# Nanobody swaps against a P-II nitrogen regulatory protein

A phenylalanine on a helix of the target, next to a methionine, formed the landmark of this site. The target was a nitrogen regulatory protein of the P-II family from Eubacteriales, and the binder was a nanobody. All structures were computational predictions, and all outcomes came from scoring their interfaces rather than from measurement.

Target sequence: MIHDDVPSCLEFLTIIAGRKLKASLIESLSAEGGRLITVMYGKGSVKTDYLRDMFGLVPEENKVVITCLLPCKKVDTVMDMLVSKFHFDKPNTGIAFTVPINITF

Starting nanobody: EVQLVESGGGVVQPGGSLRLSCVASRISIKHRIFAWYRQTPGNQRDWLATINFYGGANYADSVKGRFTVSRDNAKNTVYLQMNSLRPEDTALYYCRDFFRAYWGQGTLVTVSS

Co-folded model of the target and the binder:
């Protein structure tokens, strides 16, 4: 391993949401121990029908993609928070998912 | 290696029902987005349904009202309940972790009288 103060278990969180939620999402992720928080701005790169049809998101060019690393112990808390605080269970709010991290050299 | 295994396909008459299963191994399906697709020979895979991390779903117009996707995180399984089946639903059916490029062998559904 190239570097390691790394917890024994990490997951990679990806969120796609409206830009208005950016600051509050970053604040909340940081408060829950999110590390390496990355923000990407999307503009016109995703076909409108794709987002609407498959995810129920109103196609709006003002989206952000937020990624971060989470300790596995925090993943349930963070995903629950996306529903309770950010209402990701409501239409046209956002999507999120996690993937286990495997670092091999 | 991550595996997704589809099952539950078979031969059924028009108007009939089938329930497909997609069992994952070596990964948890919890907090992931899954989708069902189908494919006929010589054609692209068609998207049918997506199920998000909290269990909400979206459907293609061609199956809306007839198909229902669901998940059971404790059994590490995603389901597709198919009702009111038609001959044009005959296809090889696949499940997939939506943002990852894993395809299984699929499960064959044949709708004929």
């Amino acid at each position: 391993m190239i570097h390691d103060d790394v917890p024994s278990c990490l997951e990679f969180l990806t969120i796609i949401a409206g830009r208005k939620l950016k600051a509050s999402l970053i604040e909340s992720l940081s408060a829950e121990g999110g590390r390496l928080i990355t923000v990407m701005y999307g503009k016109g790169s995703v076909k409108t029908d794709y987002l609407r049809d498959m995810f129920g998101l109103v196609p709006e060019e003002n989206k952000v993609v937020i990624t971060c690393l989470l300790p596995c112990k925090k993943v349930d808390t963070v995903m629950d928070m996306l529903v309770s605080k950010f209402h990701f269970d409501k239409p046209n709010t956002g999507i999120a998912f996690t993937v286990p991290i495997n670092i091999t050299f | 290696e991550v595996q997704l295994v589809e099952s539950g396909g078979g031969v059924v008459q028009p108007g009939g029902s089938l329930r497909l299963s997609c069992v994952a191994s070596r990964i948890s399906i919890k907090h992931r987005i899954f989708a069902w697709y189908r494919q006929t020979p010589g054609n692209q895979r068609d998207w049918l349904a997506t199920i998000n991390f909290y269990g909400g779903a979206n459907y293609a117009d061609s199956v809306k009202g007839r198909f229902t996707v669901s998940r059971d995180n404790a059994k590490n399984t995603v389901y597709l309940q198919m009702n009111s089946l038609r001959p044009e639903d005959t296809a090889l059916y696949y499940c997939r972790d939506f943002f990852r490029a894993y395809w299984g062998q699929g499960t064959l559904v044949t709708v004929s009288s």

Numbering runs sequentially along each chain, not by an antibody scheme. Every swap was in the nanobody and was compared with the working design, the best so far.

At the start, nanobody Ile33, Thr50, Asn58, Phe98 and Phe99 surrounded the target's Phe55. CDR1 reached the target's Asp76 and the strand holding Thr98, while CDR2 met its Met79, Val83 and the loop around Phe88.

## 1. Tyr54Thr

Tyr54Thr was predicted to be neutral. The CDR2 tyrosine had rested against the target's Phe88 and Asp89, and the shorter threonine reached only Asp89. The ring's extra contact apparently added little here, and the starting nanobody remained the working design.

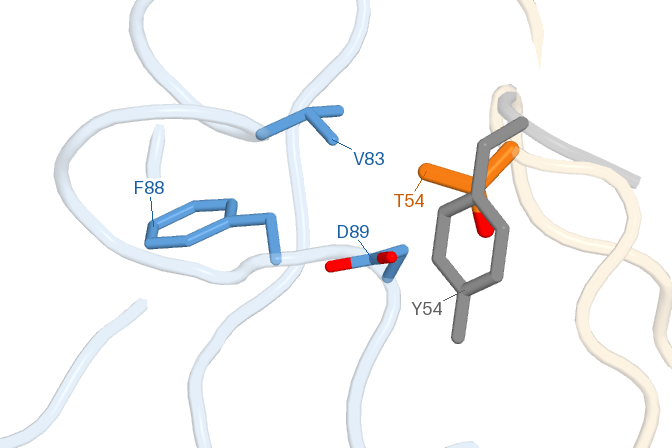
Tyr54Thr near the target's Val83, Phe88 and Asp89, with the old side chain gray, the new one orange and target residues blue. These views use one predicted model apiece and draw its polar contacts as dashes; the text counts only contacts that most of the models share.

## 2. His31Tyr + Asn52Leu + Gly56Arg

His31Tyr + Asn52Leu + Gly56Arg was predicted to boost binding. In CDR1, Tyr31 preserved the histidine's contacts with the target's Val75, Asp76 and Met79, including the hydrogen bond to Asp76. It also kept the backbone-to-backbone bond with the target's Thr98 and now leaned against that residue.

Neither replaced CDR2 residue had engaged the target consistently. Leu52 now met the target's Ile95, and Arg56 grazed several residues, including Lys90 and Pro91, though nanobody Phe53 lost the target's Phe88. Added nonpolar contact may have helped, but no swap could be credited individually. All three entered the working design.

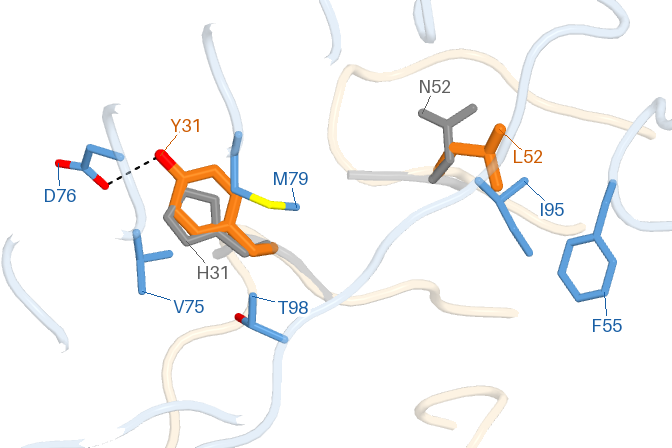
His31Tyr and Asn52Leu with the target's Phe55, Val75, Asp76, Met79, Ile95 and Thr98.

## 3. Arg32Phe

Arg32Phe was computed to be strongly unfavorable and was dropped. Contact from this CDR1 position shifted from the target's Val99 to Pro100. Nanobody Phe99 lost the target's Ile95, while Arg56 gained a hydrogen bond to its Lys90 backbone. These small changes hardly explained the penalty, although a rigid, nonpolar ring may suit this spot less than a flexible, charged chain.

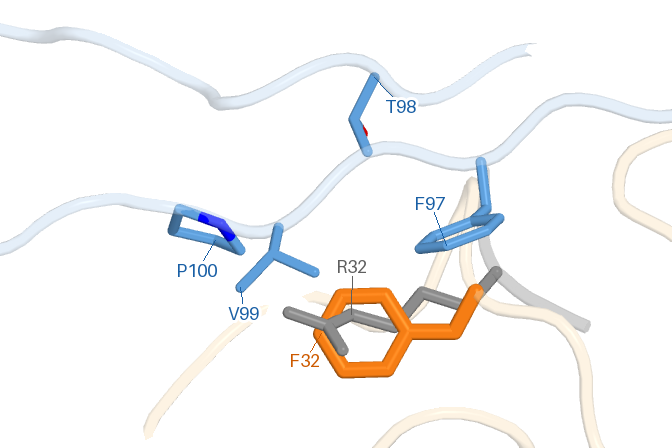
Arg32Phe beside the target's Phe97, Thr98, Val99 and Pro100.

## 4. Tyr54Thr

On the updated background, Tyr54Thr was predicted to be beneficial and joined the working design. The tyrosine had touched the target's Phe88 and Asp89 and hydrogen-bonded to the Phe88 backbone, whereas threonine kept only the Asp89 contact. Those losses did not explain a gain. Since the same swap had been neutral in step 1, its value may have depended on the new neighbors, Leu52 and Arg56.

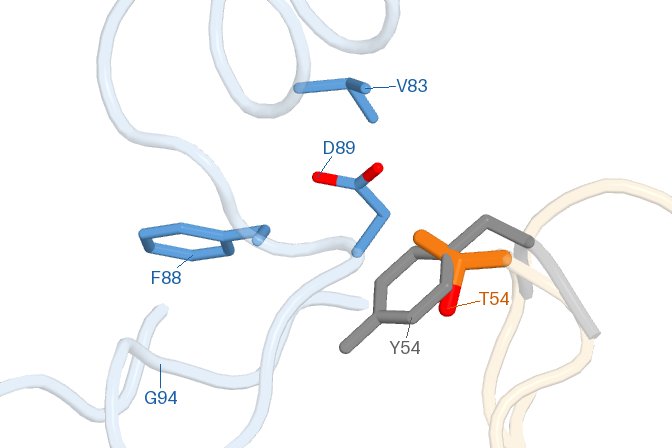
Tyr54Thr with the target's Val83, Phe88, Asp89 and Gly94.

## 5. Ile33Phe

Ile33Phe was predicted to diminish binding sharply. The CDR1 isoleucine had nestled among the target's Phe55, Ile95 and Phe97. Phenylalanine retained these and added Ala96, but nanobody Phe99 lost contact with the target's Phe55. The larger ring probably crowded an already occupied hydrophobic patch, and Ile33 stayed.

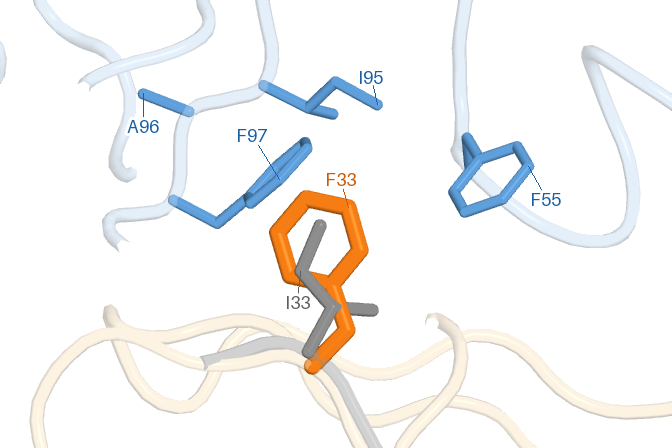
Ile33Phe among the target's Phe55, Ile95, Ala96 and Phe97.

## 6. Arg32Lys + Phe98Val + Phe99Val

Arg32Lys + Phe98Val + Phe99Val was level with the working design by the score. Where arginine had only skimmed the target's strand, Lys32 made a salt bridge to its Glu11, hydrogen-bonded to Thr98 and touched Pro100. In CDR3, Val98 kept the target's Phe55 but lost Met54, and Val99 kept Phe97 but lost Phe55.

Nanobody Ile33 also lost the target's Ile95, and Arg56 traded a bond to the target's Phe55 backbone for one to Phe88. Polar gains may have offset the thinner packing. None of the swaps was kept.

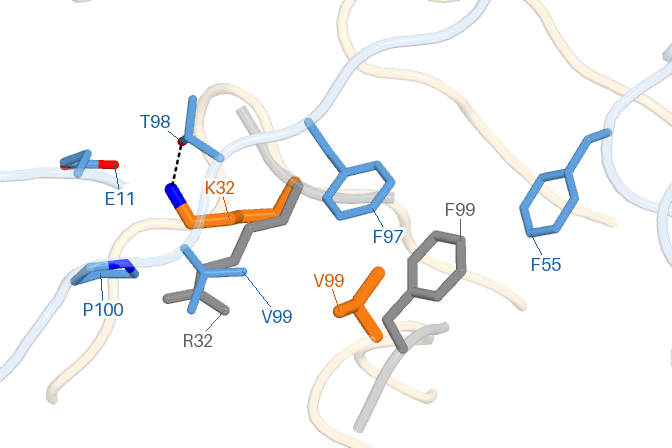
Arg32Lys and Phe99Val with the target's Glu11, Phe55 and Phe97 through Pro100.

## 7. Arg32Lys

Alone, Arg32Lys was predicted to be neutral. Lysine replaced the arginine's glancing contacts with hydrogen bonds to the side chain and backbone of the target's Thr98, without the Glu11 salt bridge. Exposed hydrogen bonds compete with water, which could explain the lack of gain. Arg32 was retained.

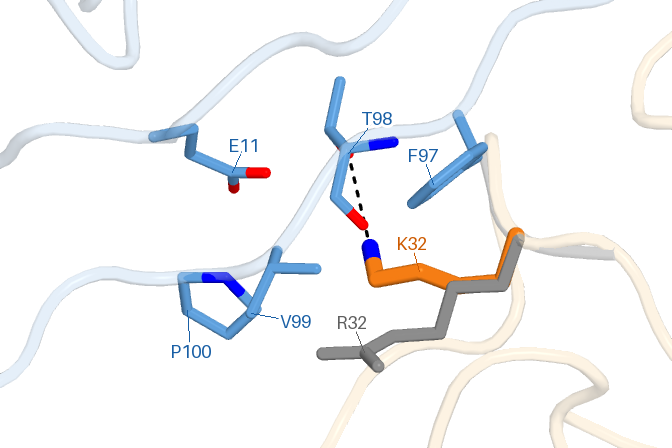
Arg32Lys near the target's Glu11 and Phe97 through Pro100.

## 8. Arg100Glu

Arg100Glu made no appreciable difference to predicted binding and was not adopted. The CDR3 arginine had no lasting contact in the working design, and glutamate merely brushed the target's Val99. Tolerance of a charge reversal suggested that this position lay at the fringe of the interface.

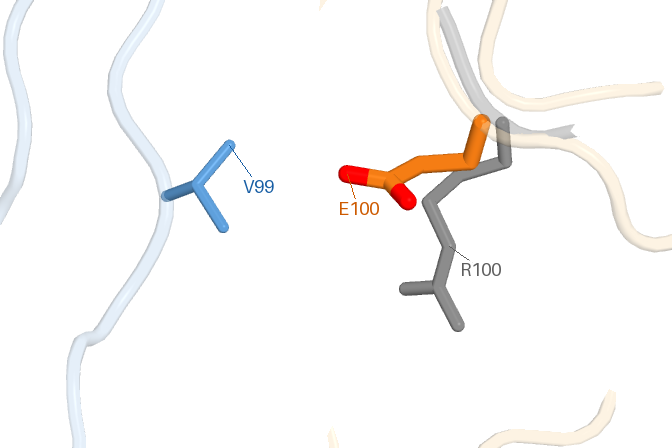
Arg100Glu beside the target's Val99.

## 9. Phe98Leu

Phe98Leu was computed to be neutral. Leucine covered the target's Met54 and Phe55 just as phenylalanine had, so a hydrophobic side chain seemed sufficient here without an aromatic ring. The working design kept Phe98.

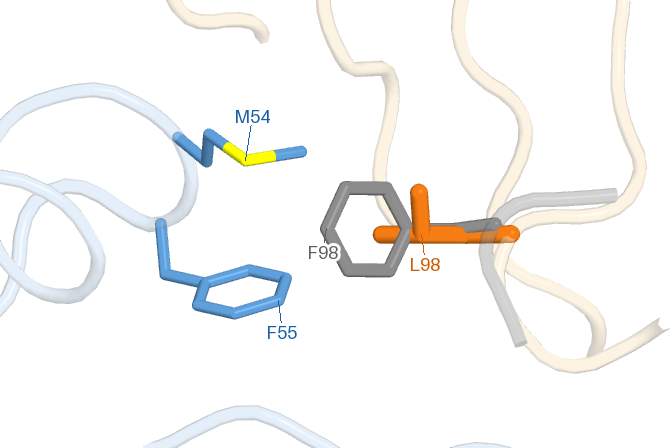
Phe98Leu against the target's Met54 and Phe55.

## 10. Tyr31Ala + Leu52Ser + Phe99Tyr

Tyr31Ala + Leu52Ser + Phe99Tyr was far inferior by the score and was discarded. The variant could not be placed reliably on the target, so its contacts were unknown. Alanine removed the side chain that had met the target's Val75, Asp76 and Met79. Serine replaced the nonpolar partner of its Ile95, and tyrosine added a hydroxyl to the ring facing its Phe55 and Phe97. Any of these could have contributed.

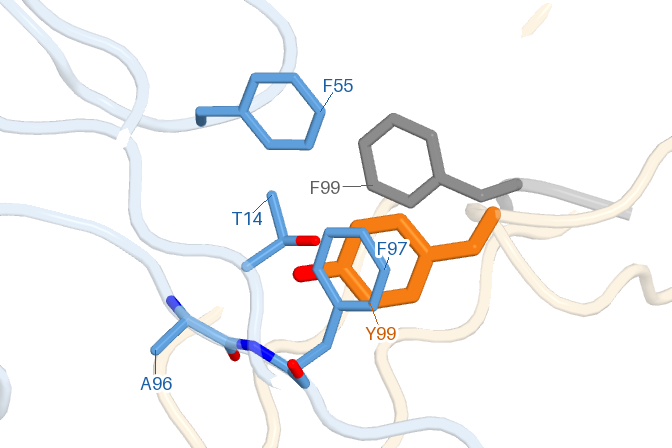
Phe99Tyr, laid onto the earlier design's pose, with the target's Thr14, Phe55, Ala96 and Phe97.

## 11. Arg56Lys

Arg56Lys left predicted binding about the same. In the working design, arginine hydrogen-bonded to the backbone at the target's Phe55, Lys90 and Gly94 and lay along Lys90 and Pro91. Lysine bonded to the backbone at Phe88 and Lys90 and still lay along Lys90. Either long, positive side chain appeared able to serve the loop's carbonyl oxygens. Arg56 stayed.

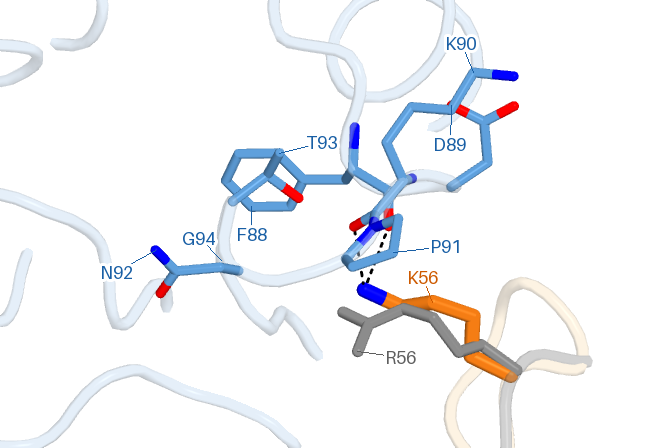
Arg56Lys beside the target's Phe88 through Gly94.

## 12. Phe53Leu + Asn58Ile + Tyr59Phe

Phe53Leu + Asn58Ile + Tyr59Phe was predicted to be highly deleterious and was rejected. No dependable bound arrangement emerged. In CDR2, Phe53 had covered the target's Met79, Val83 and Ala96, Asn58 had touched its Met54, and Tyr59 had made no persistent contact. Shrinking Phe53 may have left a hydrophobic gap, but the three effects could not be separated.

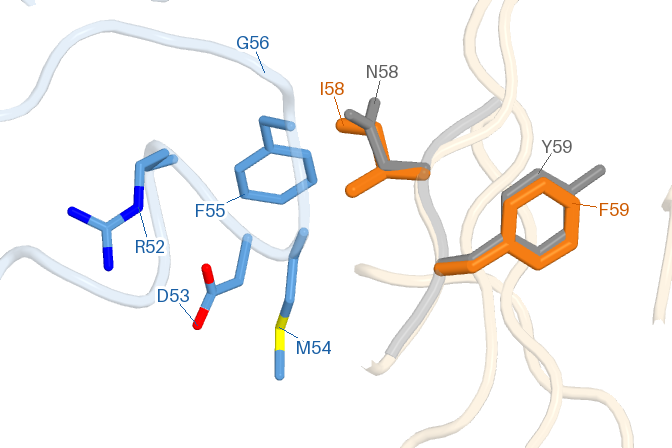
Asn58Ile and Tyr59Phe, laid onto the earlier design's pose, near the target's Arg52 through Gly56.

## 13. Ile33Val + Thr50His + Leu52Phe

Ile33Val + Thr50His + Leu52Phe was computed to be very unfavorable and was set aside. Val33 kept the target's Phe97 but no longer reached Phe55 or Ile95. His50 preserved the hydrogen bond to the target's Met54 backbone but lay against Met54 instead of Phe55, while Phe52 touched both Phe55 and Ile95.

Nanobody Asn58 lost the target's Met54, and Arg56 moved a backbone bond from the target's Phe55 to Phe88. Arg32 gained a salt bridge to the target's Glu11 and contact with Pro100. Reshaping so many neighbors of Phe55 probably spoiled the fit.

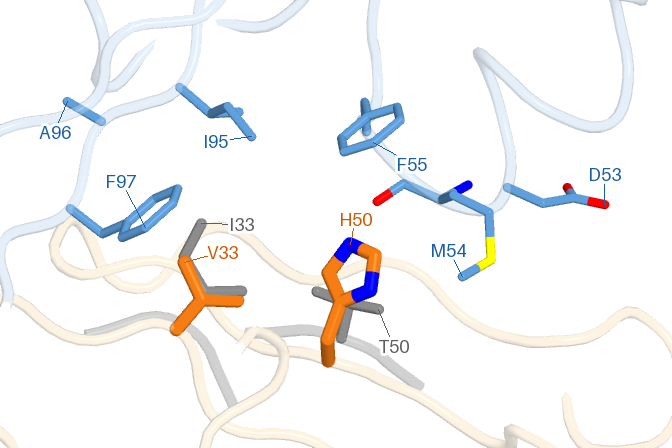
Ile33Val and Thr50His with the target's Asp53, Met54, Phe55, Ile95, Ala96 and Phe97.

## 14. Thr50Asp

Thr50Asp was predicted to diminish binding, so Thr50 remained. This CDR2 threonine had hydrogen-bonded to the target's Met54 backbone and touched Phe55, and aspartate did neither. Nanobody Ile33 also lost the target's Ile95, and framework Trp47 lost its Asp53. A carboxylate normally cannot donate a hydrogen bond to a carbonyl and is costly to bury, which likely accounted for the decline.

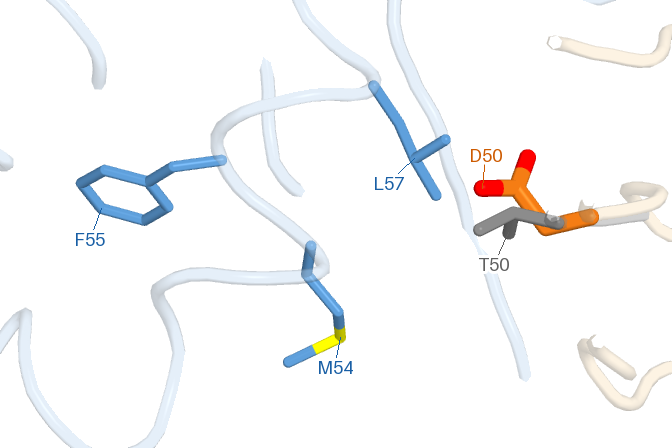
Thr50Asp near the target's Met54, Phe55 and Leu57.

## 15. Asn58Ser + Phe98Leu + Phe99Ser

Asn58Ser + Phe98Leu + Phe99Ser was inferior by the score and was not carried forward. Ser58 only grazed the target's Met54, Leu98 maintained the old contacts, and Ser99 kept the target's Phe97 but lost Phe55. Nanobody Thr50 and Arg56 also lost their hold on Phe55. Because Phe98Leu alone had been neutral, suspicion fell on the small, polar serines, which may have left that ring poorly covered.

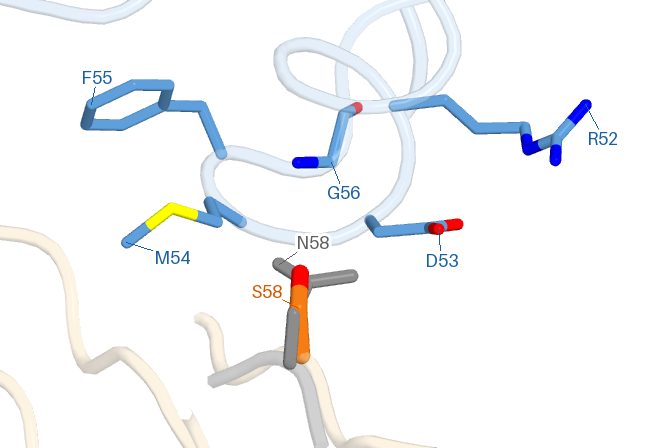
Asn58Ser beside the target's Arg52 through Gly56.

## 16. Tyr31Gln + Leu52Ile + Phe99Leu

Tyr31Gln + Leu52Ile + Phe99Leu was predicted to be severely deleterious and was dropped. Gln31 kept the hydrogen bonds to the target's Asp76 and Thr98 but no longer lay against Asp76. Ile52 touched the target's Phe55 as well as Ile95, and Leu99 reached only Phe97. Nanobody Ile33 lost Ile95, while Phe53 gained the target's Leu82 and Phe88, and Thr54 also gained Phe88. Losing the tyrosine ring may have mattered, but the contacts did not explain so large a drop.

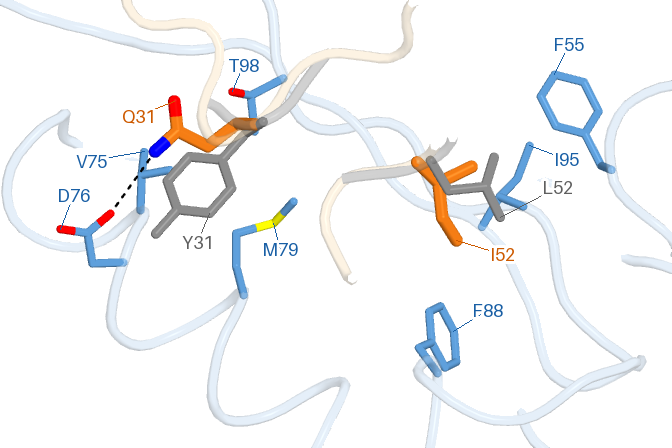
Tyr31Gln and Leu52Ile with the target's Phe55, Val75, Asp76, Met79, Phe88, Ile95 and Thr98.

## 17. Tyr31Arg + Thr54Val + Phe98Tyr

Tyr31Arg + Thr54Val + Phe98Tyr was predicted to diminish binding greatly and was rejected. Arg31 formed salt bridges with the target's Glu11 and Asp76 while still meeting Val75, Met79 and Thr98. Val54 added contact with the target's Phe88, Tyr98 stayed on its Met54 and Phe55, and Arg56 gained a bond to the Phe88 backbone. The richer contacts did not account for the result. Burying a charge or a hydroxyl against nonpolar surface was a possible cost.

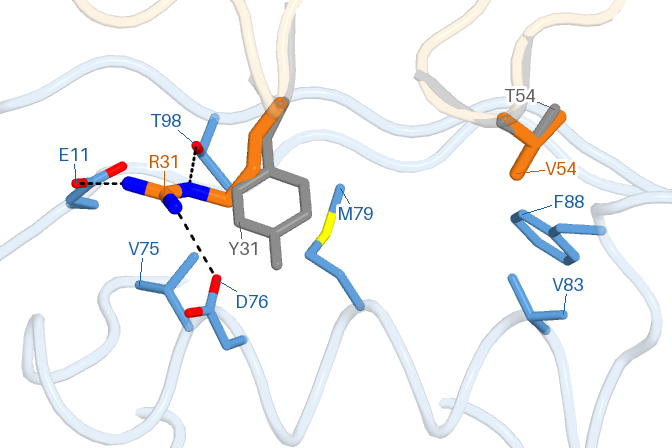
Tyr31Arg and Thr54Val with the target's Glu11, Val75, Asp76, Met79, Val83, Phe88 and Thr98.

## The final design and the target's preferences

The best design carried His31Tyr + Asn52Leu + Tyr54Thr + Gly56Arg, from steps 2 and 4. It was superior to the start by the score, and its interface was predicted with confidence.

Final nanobody: EVQLVESGGGVVQPGGSLRLSCVASRISIKYRIFAWYRQTPGNQRDWLATILFTGRANYADSVKGRFTVSRDNAKNTVYLQMNSLRPEDTALYYCRDFFRAYWGQGTLVTVSS

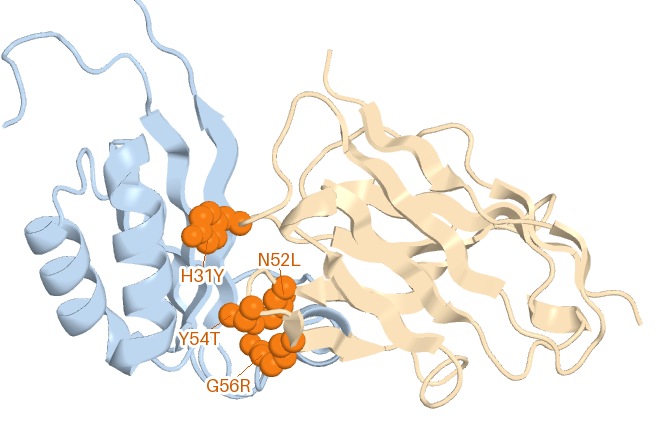
The final complex, with the target pale blue, the nanobody pale orange and side chains that differ from the start as orange spheres.

The predictions favored a snug hydrophobic cover over the target's Met54, Phe55, Ile95 and Phe97. On the nanobody, this meant Ile33, Leu52, phenylalanine or leucine at 98, and Phe99, with Trp47 and Asn58 alongside. Thr50 supplied a small, uncharged hydrogen-bond donor to the target's Met54 backbone.

Around the target's Asp76 and Met79, the favored design used aromatic Tyr31 and Phe53, plus a salt bridge from Lys30. Every variant replacing either ring fared much worse, though always with other swaps present. The target's Phe88 to Gly94 stretch suited a compact threonine at nanobody position 54 and arginine or lysine at 56. Position 32 accepted either of those positive residues, and position 100 tolerated either charge.

The clearest things to avoid, by these predictions, were phenylalanine at nanobody position 32 or 33 and aspartate at 50. Combinations that thinned the cover on the target's Phe55 never improved the score, and extra salt bridges or hydrogen bonds were no guarantee of better predicted binding.